Substitutions in an antibody Fv designed against Nocardioides PqqD

Target, coenzyme PQQ synthesis protein D (PqqD): MRIVRRPVTDELLIDGELVVLIDDQVLVLSEVASTALHGLVTDVWTSSEDLTACLEASVGLPEEGESAVFALVSSLESAGLVDVDR

Starting Fv: VH: EVKLVESGGGLVKLGGSLKLSCAASGFTRSNILMSWVRQTPEKRLELVAAIIAGGRYTYYPDTVKGLFTISRDNAKNTLYLQMSRLKSEDTALYYCTRKLVRRLDGELPSYWGQGTSVTVSS VL: DIVLTQSTSSLSASLGDRVTITCRASQDINNKLSWYQQRPDGTVKLLIYYASNLDSGVPSRFSGSGSGTDYSLTITNLEQEDIATYFCQQFVKTLSFTFGGGTKLEIK

Predicted starting complex, target first:
């Protein structure tokens, strides 16, 4: 699958966690979610394979790394932070 | 134990200045959204300043804009409120707060201090 | 500014009672509403956020409901420790929140 980052009002990186401003609200991402979103670019599609490699290199992934990345991407999509082309 | 402790309140003359402090301790995560909320003698709660971590975003209601300044020192884990040209309507109990903030996987909980009293006298 | 009206400023109830405290917004706030408890000693705690979510460690006898402009806090099986003033708060914009006037609860 491919992932693209949606625009937000602003973002701040605080102690390894991304603080995003969206629709006049504040949302804090976990360190793993922050790494994922920080490695994505607005209007540039990224493959799930490339994102997985980035996360493995940066923070490491659990035994079920592919499942963990799919769950993470689903969470980001539900929060309105990414679009996903499956 | 998580605590917010305010200090620096007291008696001050009309037109005077005062700086409040809020020491944060026992927190294991960054204090993302901090604010000063005052309670008037009529028991009304009013936001007087808010700040997002890093100081990039601040908010002041029109009643105190240009008169109060919120700031923080992350190294000391301390929040400040500089108050200037104080008026009788600024007499209140001033609370330091950490607002609840949503995370993708939960929330950062809310905390309030016990407050520090400011009395503006003629 | 968004005005929050708590029409009841004071109410008395008995231990074990069910009470409901209301909060009306001057416009639709899309469930961006919190409830706070201020005890007589001045201690303030968050009870409810996003209209109906119970904050961690808050007893299940507290609940929040409502939508649009009309919101309520309900306390069942009223206990002595529930003597407090209850404030609603809107946060349509996270940095520019406002409070209702408060409802003081006394137990007879």
């Amino acid at each position: 699958m491919r992932i693209v980052r949606r625009p937000v009002t602003d973002e701040l990186l605080i102690d390894g966690e991304l603080v995003v401003l969206i629709d006049d609200q504040v949302l804090v991402l976990s360190e793993v979610a922050s790494t994922a979103l920080h490695g994505l670019v607005t209007d540039v599609w990224t493959s799930s394979e490339d994102l997985t490699a980035c996360l493995e290199a940066s923070v490491g992934l659990p035994e079920e790394g592919e499942s963990a990345v799919f769950a993470l991407v689903s969470s980001l999509e539900s929060a309105g932070l990414v679009d996903v082309d499956r | 134990e998580v605590k917010l402790v305010e200090s620096g309140g007291g008696l001050v003359k009309l037109g005077g200045s005062l700086k409040l402090s809020c020491a944060a301790s026992g927190f294991t995560r960054s204090n993302i959204l901090m604010s000063w909320v005052r309670q008037t003698p009529e028991k009304r709660l009013e936001l007087v300043a808010a700040i997002i971590a890093g100081g990039r975003y601040t908010y002041y209601p029109d009643t105190v804009k240009g008169l109060f300044t919120i700031s923080r020192d992350n190294a000391k884990n301390t929040l400040y409120l500089q108050m200037s040209r104080l008026k009788s309507e600024d007499t209140a109990l001033y609370y330091c707060t950490r607002k609840l903030v949503r995370r993708l996987d939960g929330e950062l909980p809310s905390y309030w201090g016990q407050g520090t009293s400011v009395t503006v006298s003629s | 500014d968004i005005v929050l009206t708590q029409s009841t400023s004071s109410l008395s109830a008995s231990l074990g009672d069910r009470v409901t405290i209301t909060c009306r917004a001057s416009q639709d706030i899309n469930n961006k509403l919190s409830w706070y408890q201020q005890r007589p000693d001045g201690t303030v705690k968050l009870l409810i956020y996003y209209a109906s979510n119970l904050d961690s460690g808050v007893p299940s006898r507290f609940s929040g409901s409502g939508s649009g402009t009309d919101y309520s806090l309900t306390i069942t099986n009223l206990e002595q420790e529930d003597i407090a003033t209850y404030f609603c708060q809107q946060f349509v914009k996270t940095l520019s929140f406002t409070f209702g006037g408060g409802t003081k609860l006394e137990i007879k």

The site centers on the target's strands, where hydrophobic L12, V19, L21, V26 and V28 lie near acidic D10, D15, E17 and D24, and extends to the helix carrying S75 and L76. The heavy chain covers most of it, while the light chain meets D24, Q25 and V26. Binder residues carry H: (heavy) or L: (light), target residues have no prefix, and numbering is sequential along each chain. All structures and binding effects here are computed, not measured. Each variant is built on and compared with the baseline, the best design so far.

H:R103N is strongly disfavored by the calculation. This CDR-H3 arginine forms a salt bridge with E17 and rests against V28, and a short, neutral asparagine probably cannot do both jobs. The variant has no reliable modelled pose, so its contacts are unknown.

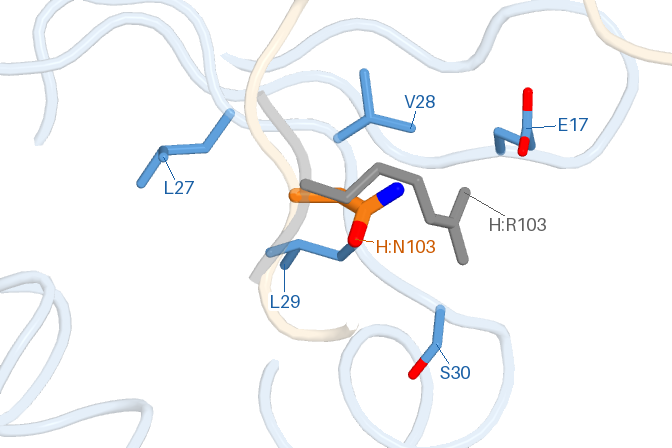
H:R103N near E17 and V28, with the old side chain gray, the new one orange and target residues blue. In every panel, a dashed line is a polar contact in that particular model; some don't hold up in repeat predictions, and the text doesn't count them.

H:K99E comes out ahead in the prediction and becomes the baseline. Neither lysine nor glutamate keeps a contact with the target from this CDR-H3 position, although L:T94 gains a hydrogen bond to Q25. The charge reversal may act indirectly, through the shape of the loop.

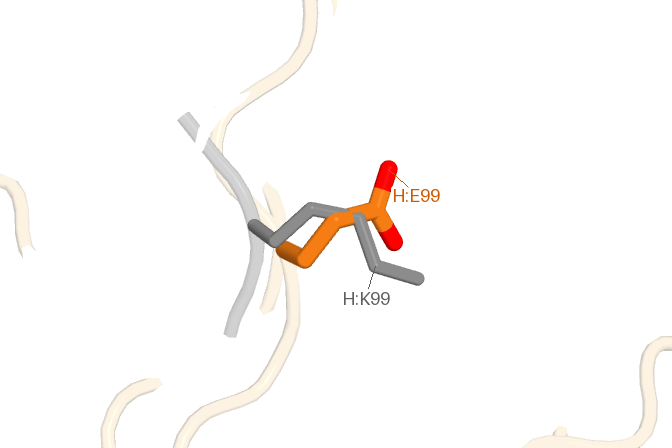
H:K99E, with no target residue near enough to show.

With H:R56I+H:R103S, computed binding goes down. In CDR-H2, isoleucine gives up the salt bridge to D10 and only grazes L12. The serine hydrogen-bonds to the V28 backbone but loses the salt bridge to E17. Removing partners for both acids is a plausible cause, though their shares cannot be separated.

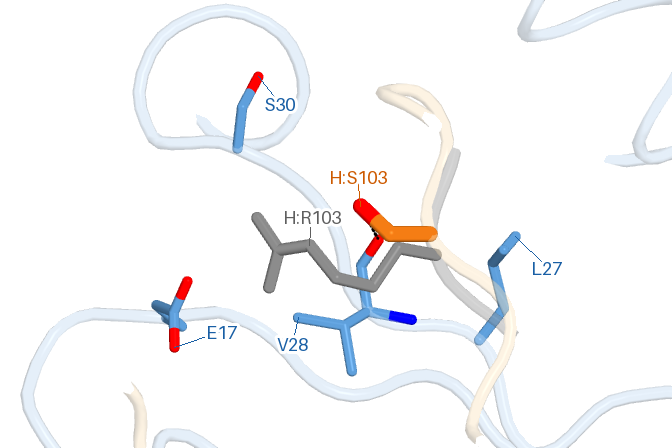
H:R103S with E17, L27, V28 and S30.

H:L104S underperforms in silico. The CDR-H3 leucine lies against L29, S75 and L76. Serine retains the L29 contact and the backbone hydrogen bond with V28, but trades the helix contacts for hydrogen bonds to S30. These apparently do not repay the loss of nonpolar surface in so small a side chain.

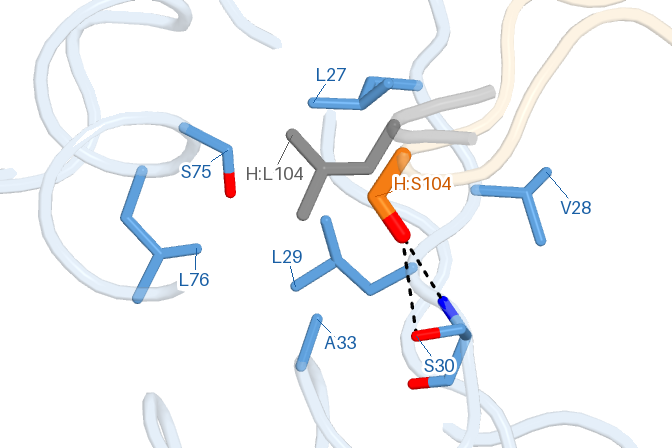
H:L104S among V28, L29, S30, S75 and L76.

H:D105G+L:V92S is predicted to be damaging. Position H:105 in CDR-H3 has no lasting target contact either way, and L:92 in CDR-L3 keeps its backbone hydrogen bond to Q25. Nearby, L:K93 leaves D24 and L:T94 loses a hydrogen bond to the V26 backbone, suggesting that CDR-L3 shifts.

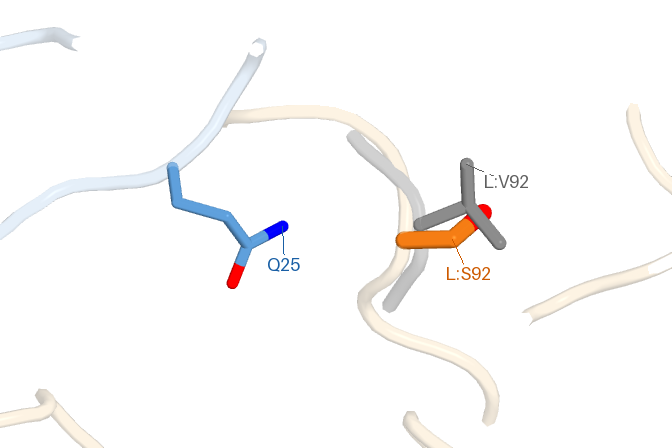
L:V92S beside Q25.

H:I52W+H:L104I leaves computed binding about level and is not carried forward. In CDR-H2, H:I52 only brushes V26, whereas tryptophan hydrogen-bonds to D10 and covers L12, V19, V20, L21 and V26. H:I104 keeps the leucine's contacts and adds A33. However, H:I32, H:A53 and H:R56 lose their respective contacts with V28, I14 and L12, so the large ring may gain its surface at its neighbors' expense.

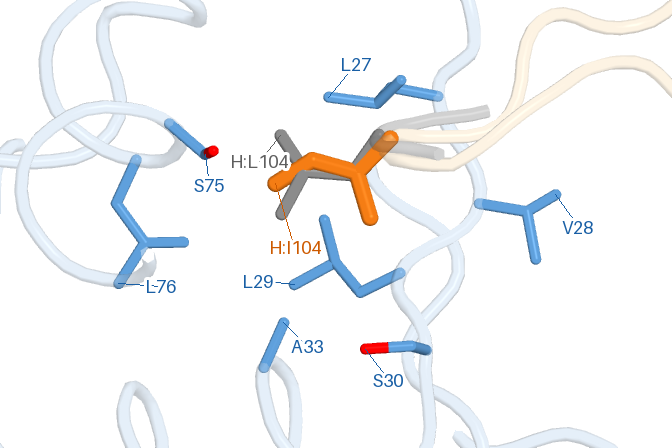
H:L104I with L29, A33, S75 and L76.

H:I32R+H:L104Y falls far behind in the prediction. In the baseline, H:I32 of CDR-H1 sits on V19 and V28, where a charge would be costly to bury, and tyrosine may be too large for the leucine's space. Both explanations are tentative, because the variant cannot be placed on the target with confidence.

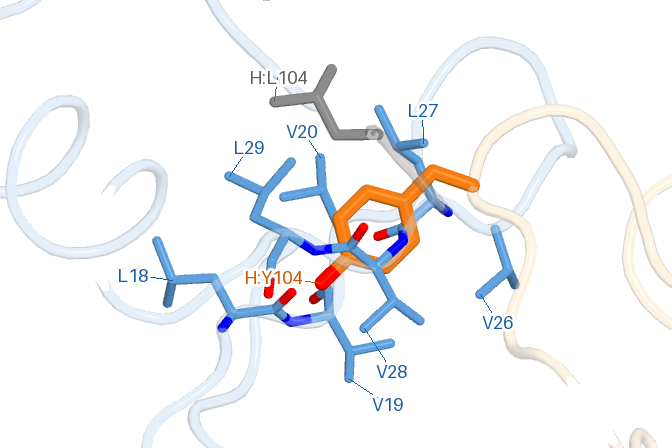
H:L104Y near L27, V28 and L29, with the variant superimposed on the baseline pose.

The calculation disfavors H:R56S+H:Y57F. Serine loses the salt bridge to D10 and most of the contact with L12. Phenylalanine still leans on D10, but lacks the hydroxyl to hydrogen-bond with it and no longer meets L21. The likely cost is that both CDR-H2 residues stop serving as polar partners for D10.

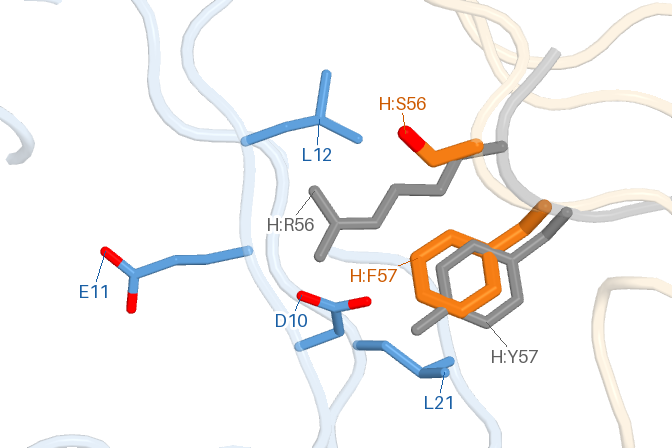
H:R56S+H:Y57F with D10, E11, L12 and L21.

H:I52L+H:R56W outperforms the baseline in silico and replaces it. Leucine settles against V26, which isoleucine hardly reached. Tryptophan exchanges the D10 salt bridge for a hydrogen bond and spreads over D10, E11, L12 and V19, while H:A53 loses its packing against I14. An indole offers both a donor and a broad nonpolar face, which seems to suit this mixed patch, although either substitution could supply the gain.

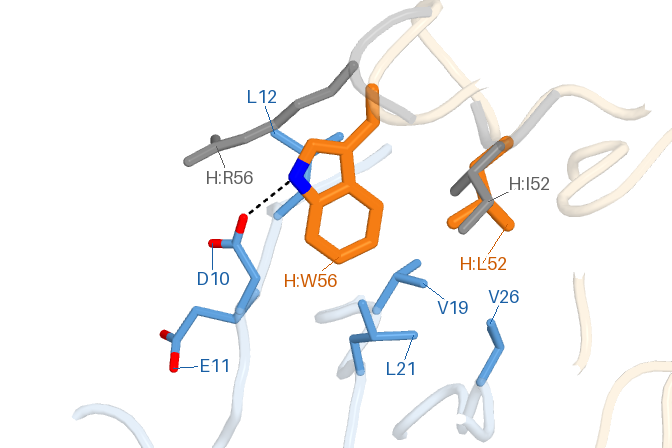
H:I52L+H:R56W with D10, E11, L12, V19 and V26.

Computed binding goes up with H:S30D+H:R102K, and both substitutions join the baseline. In CDR-H1, aspartate drops the serine's hydrogen bond to D15, while neighboring H:R29 gains one to the D15 backbone. In CDR-H3, lysine keeps the backbone pairing with V28 but not the arginine's contact with L27. L:T94 now rests against Q25, having lost hydrogen bonds to Q25 and the D24 backbone. These exchanges do not clearly explain the improvement.

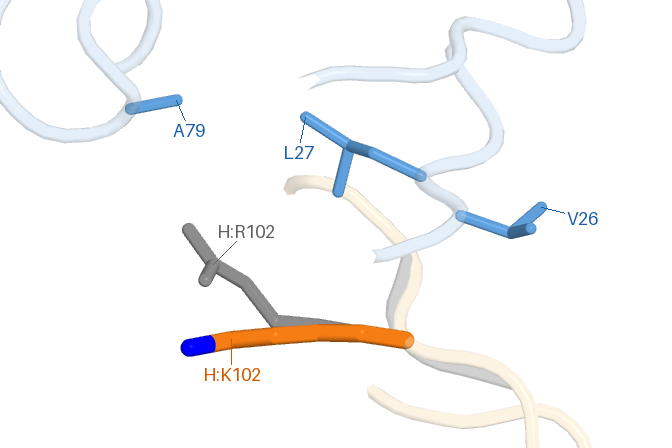
H:R102K with V26, L27 and A79.

H:A53L+H:V101F is predicted to be severely damaging. In CDR-H2, leucine presses on I14, which alanine only skimmed. In CDR-H3, phenylalanine contacts V28 where valine contacted V26, and L:T94 also loses its packing against Q25. Crowding by the larger side chains is possible, but the contacts alone do not account for so large a drop.

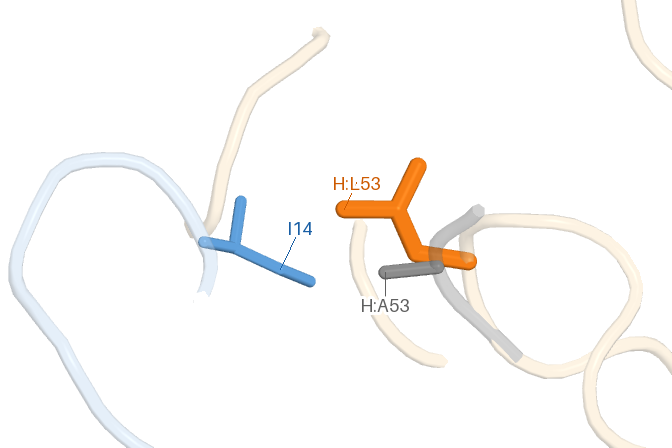
H:A53L beside I14.

H:R29P+H:K102I underperforms by a wide margin in silico. H:R29 lies along D15 and E17, hydrogen-bonds to the D15 backbone and forms a salt bridge with E31, whereas proline retains only a glancing contact with E17. Isoleucine preserves the backbone bond with V28, so suspicion falls mainly on removing the arginine from this acidic patch.

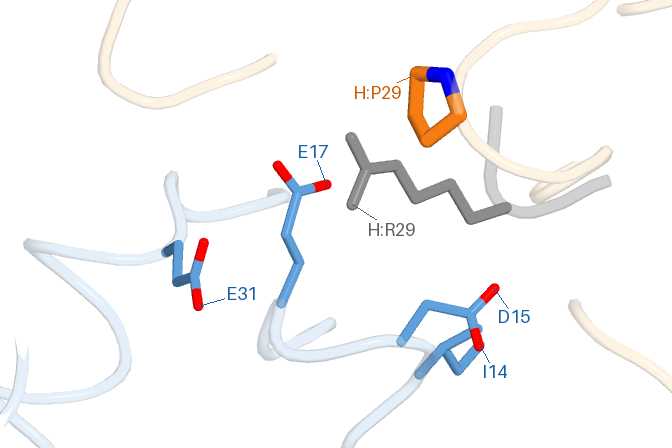
H:R29P with I14, D15, E17 and E31.

With H:W56T+H:R103V, computed binding drops sharply. Threonine holds none of the tryptophan's contacts, and valine loses the E17 salt bridge and scarcely reaches L27 and V28. H:R29 also loses its bond to the D15 backbone. Both new side chains appear too short to replace the old ones.

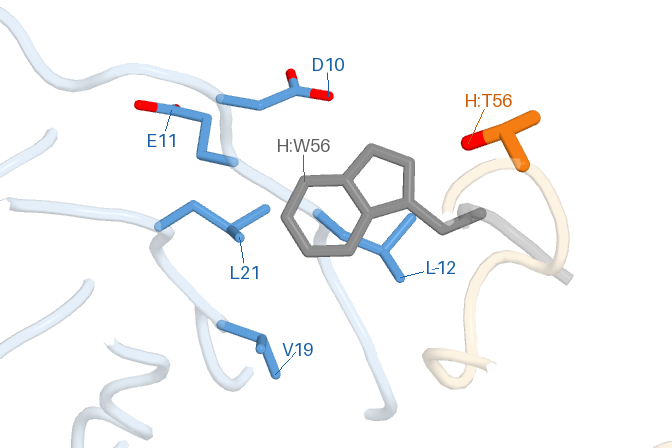
H:W56T with D10, E11, L12 and V19.

L:V92L is predicted to be tolerated, with no clear gain, and the baseline stands. The hydrogen bond to Q25 persists, although L:T94 no longer lies against that residue. Position L:92 makes its bond through the backbone, which may be why a similar hydrophobic side chain changes little.

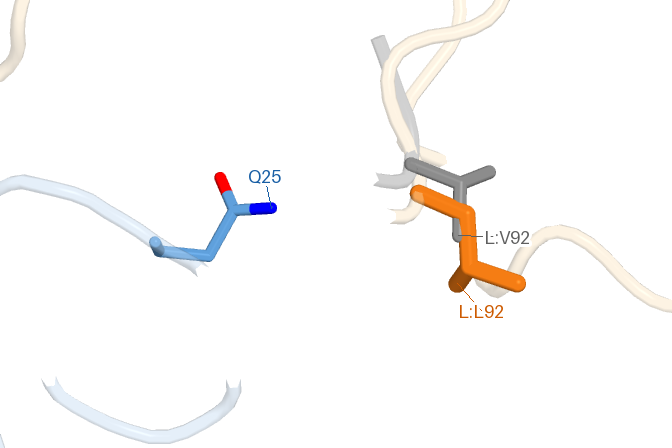
L:V92L beside Q25.

H:L104P+L:F91V comes out behind in the prediction. Proline touches L29, S75 and A79, but it has no amide hydrogen and loses the backbone bond with V28. L:V91 in CDR-L3 keeps its backbone bond to Q25. The broken pairing with V28 is the likelier cause, despite added contacts from H:V101 and H:L108.

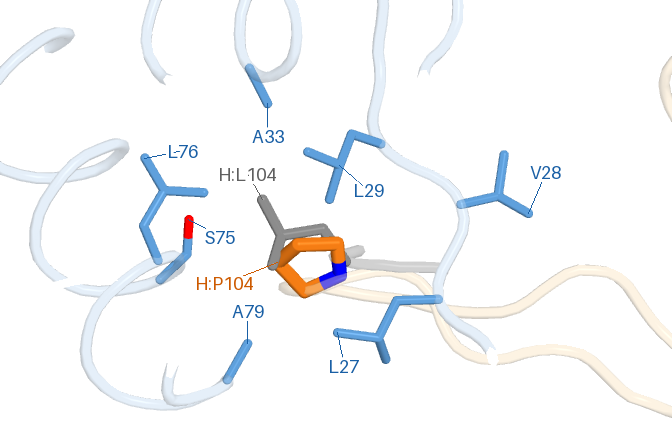
H:L104P with V28, L29, S75 and A79.

H:V101L+H:L104T is roughly neutral in the calculation and is not kept. H:L101 stays on V26. Threonine keeps the backbone bond with V28 and, like serine earlier, leaves S75 and L76 to hydrogen-bond with S30, but it lies against A33 as well as L29. Its extra methyl group may help make that trade even. Other changes blur the comparison: L:T94 gains hydrogen bonds to Q25 and V26, while H:R29 loses its bond to D15 and H:I32 leaves V28.

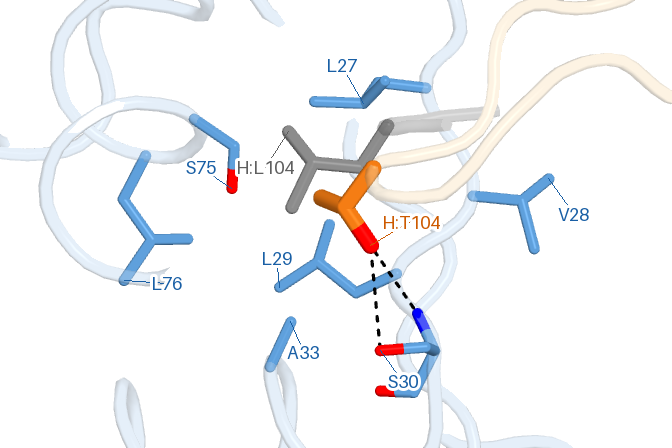
H:L104T with V28, L29, S30 and A33.

The calculation heavily disfavors H:R29T+H:I32V. Neither smaller residue stays in contact with the target, so CDR-H1 loses the E31 salt bridge and its seat on V19 and V28. H:N31 picks up I14 and E17, but H:D30 ends up near the like-charged D15. The hydrogen bonds from H:W56 to D10 and from H:L104 to V28 also disappear, suggesting a disturbance well beyond one loop.

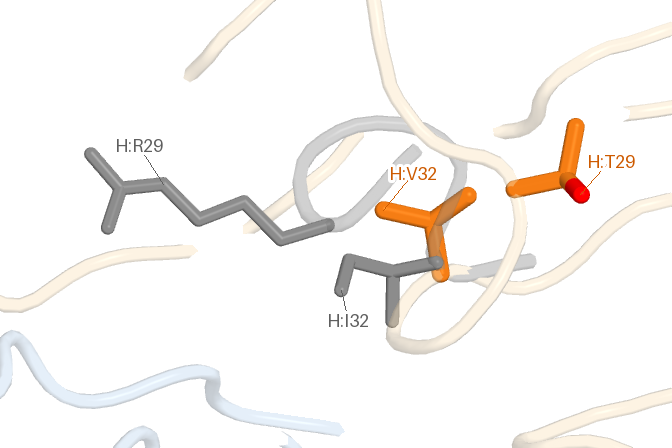
H:R29T+H:I32V, with the baseline superimposed on the variant's pose and no target residue near enough to show.

The best design overall carries H:S30D+H:I52L+H:R56W+H:K99E+H:R102K. It comes out far ahead of the starting Fv in the prediction, and its interface is modelled with confidence.

Final Fv: VH: EVKLVESGGGLVKLGGSLKLSCAASGFTRDNILMSWVRQTPEKRLELVAAILAGGWYTYYPDTVKGLFTISRDNAKNTLYLQMSRLKSEDTALYYCTRELVKRLDGELPSYWGQGTSVTVSS VL: DIVLTQSTSSLSASLGDRVTITCRASQDINNKLSWYQQRPDGTVKLLIYYASNLDSGVPSRFSGSGSGTDYSLTITNLEQEDIATYFCQQFVKTLSFTFGGGTKLEIK

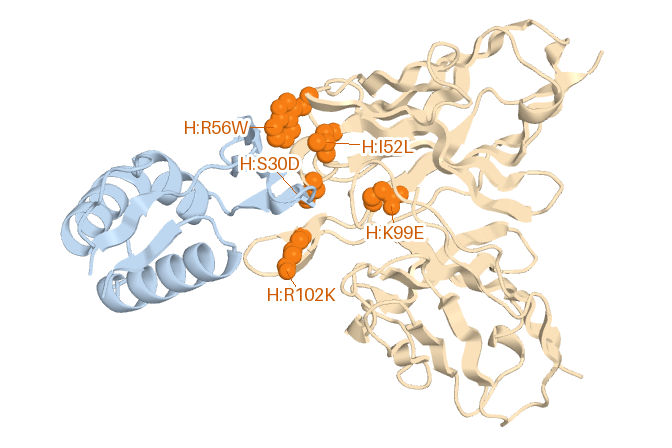
The final complex, with the target pale blue, the binder pale orange and side chains that differ from the start as orange spheres.

Against this target, the predictions favor backbone hydrogen bonds along the stretch from D24 to V28: H:K102 and H:L104 pair with V28, while CDR-L3 holds D24 and Q25. Around that core they favor long, positive side chains at H:29 and H:103, facing E31 and E17, and aromatic hydrogen-bond donors at H:56 and H:57, facing D10. Medium aliphatic residues suit H:32, H:52 and H:101, over V19, V26 and V28. Leucine suits H:104, where isoleucine and threonine appear tolerated in paired variants. Glutamate is favored over lysine at H:99 despite making no steady contact.

The predictions argue against shortening the arginines at H:29 and H:103, stripping D10 of its partners, placing serine or proline at H:104, and enlarging H:53 and H:101 together. The evidence is most direct for H:K99E, H:R103N and H:L104S, each made alone. The other side-chain preferences are inferred from paired substitutions.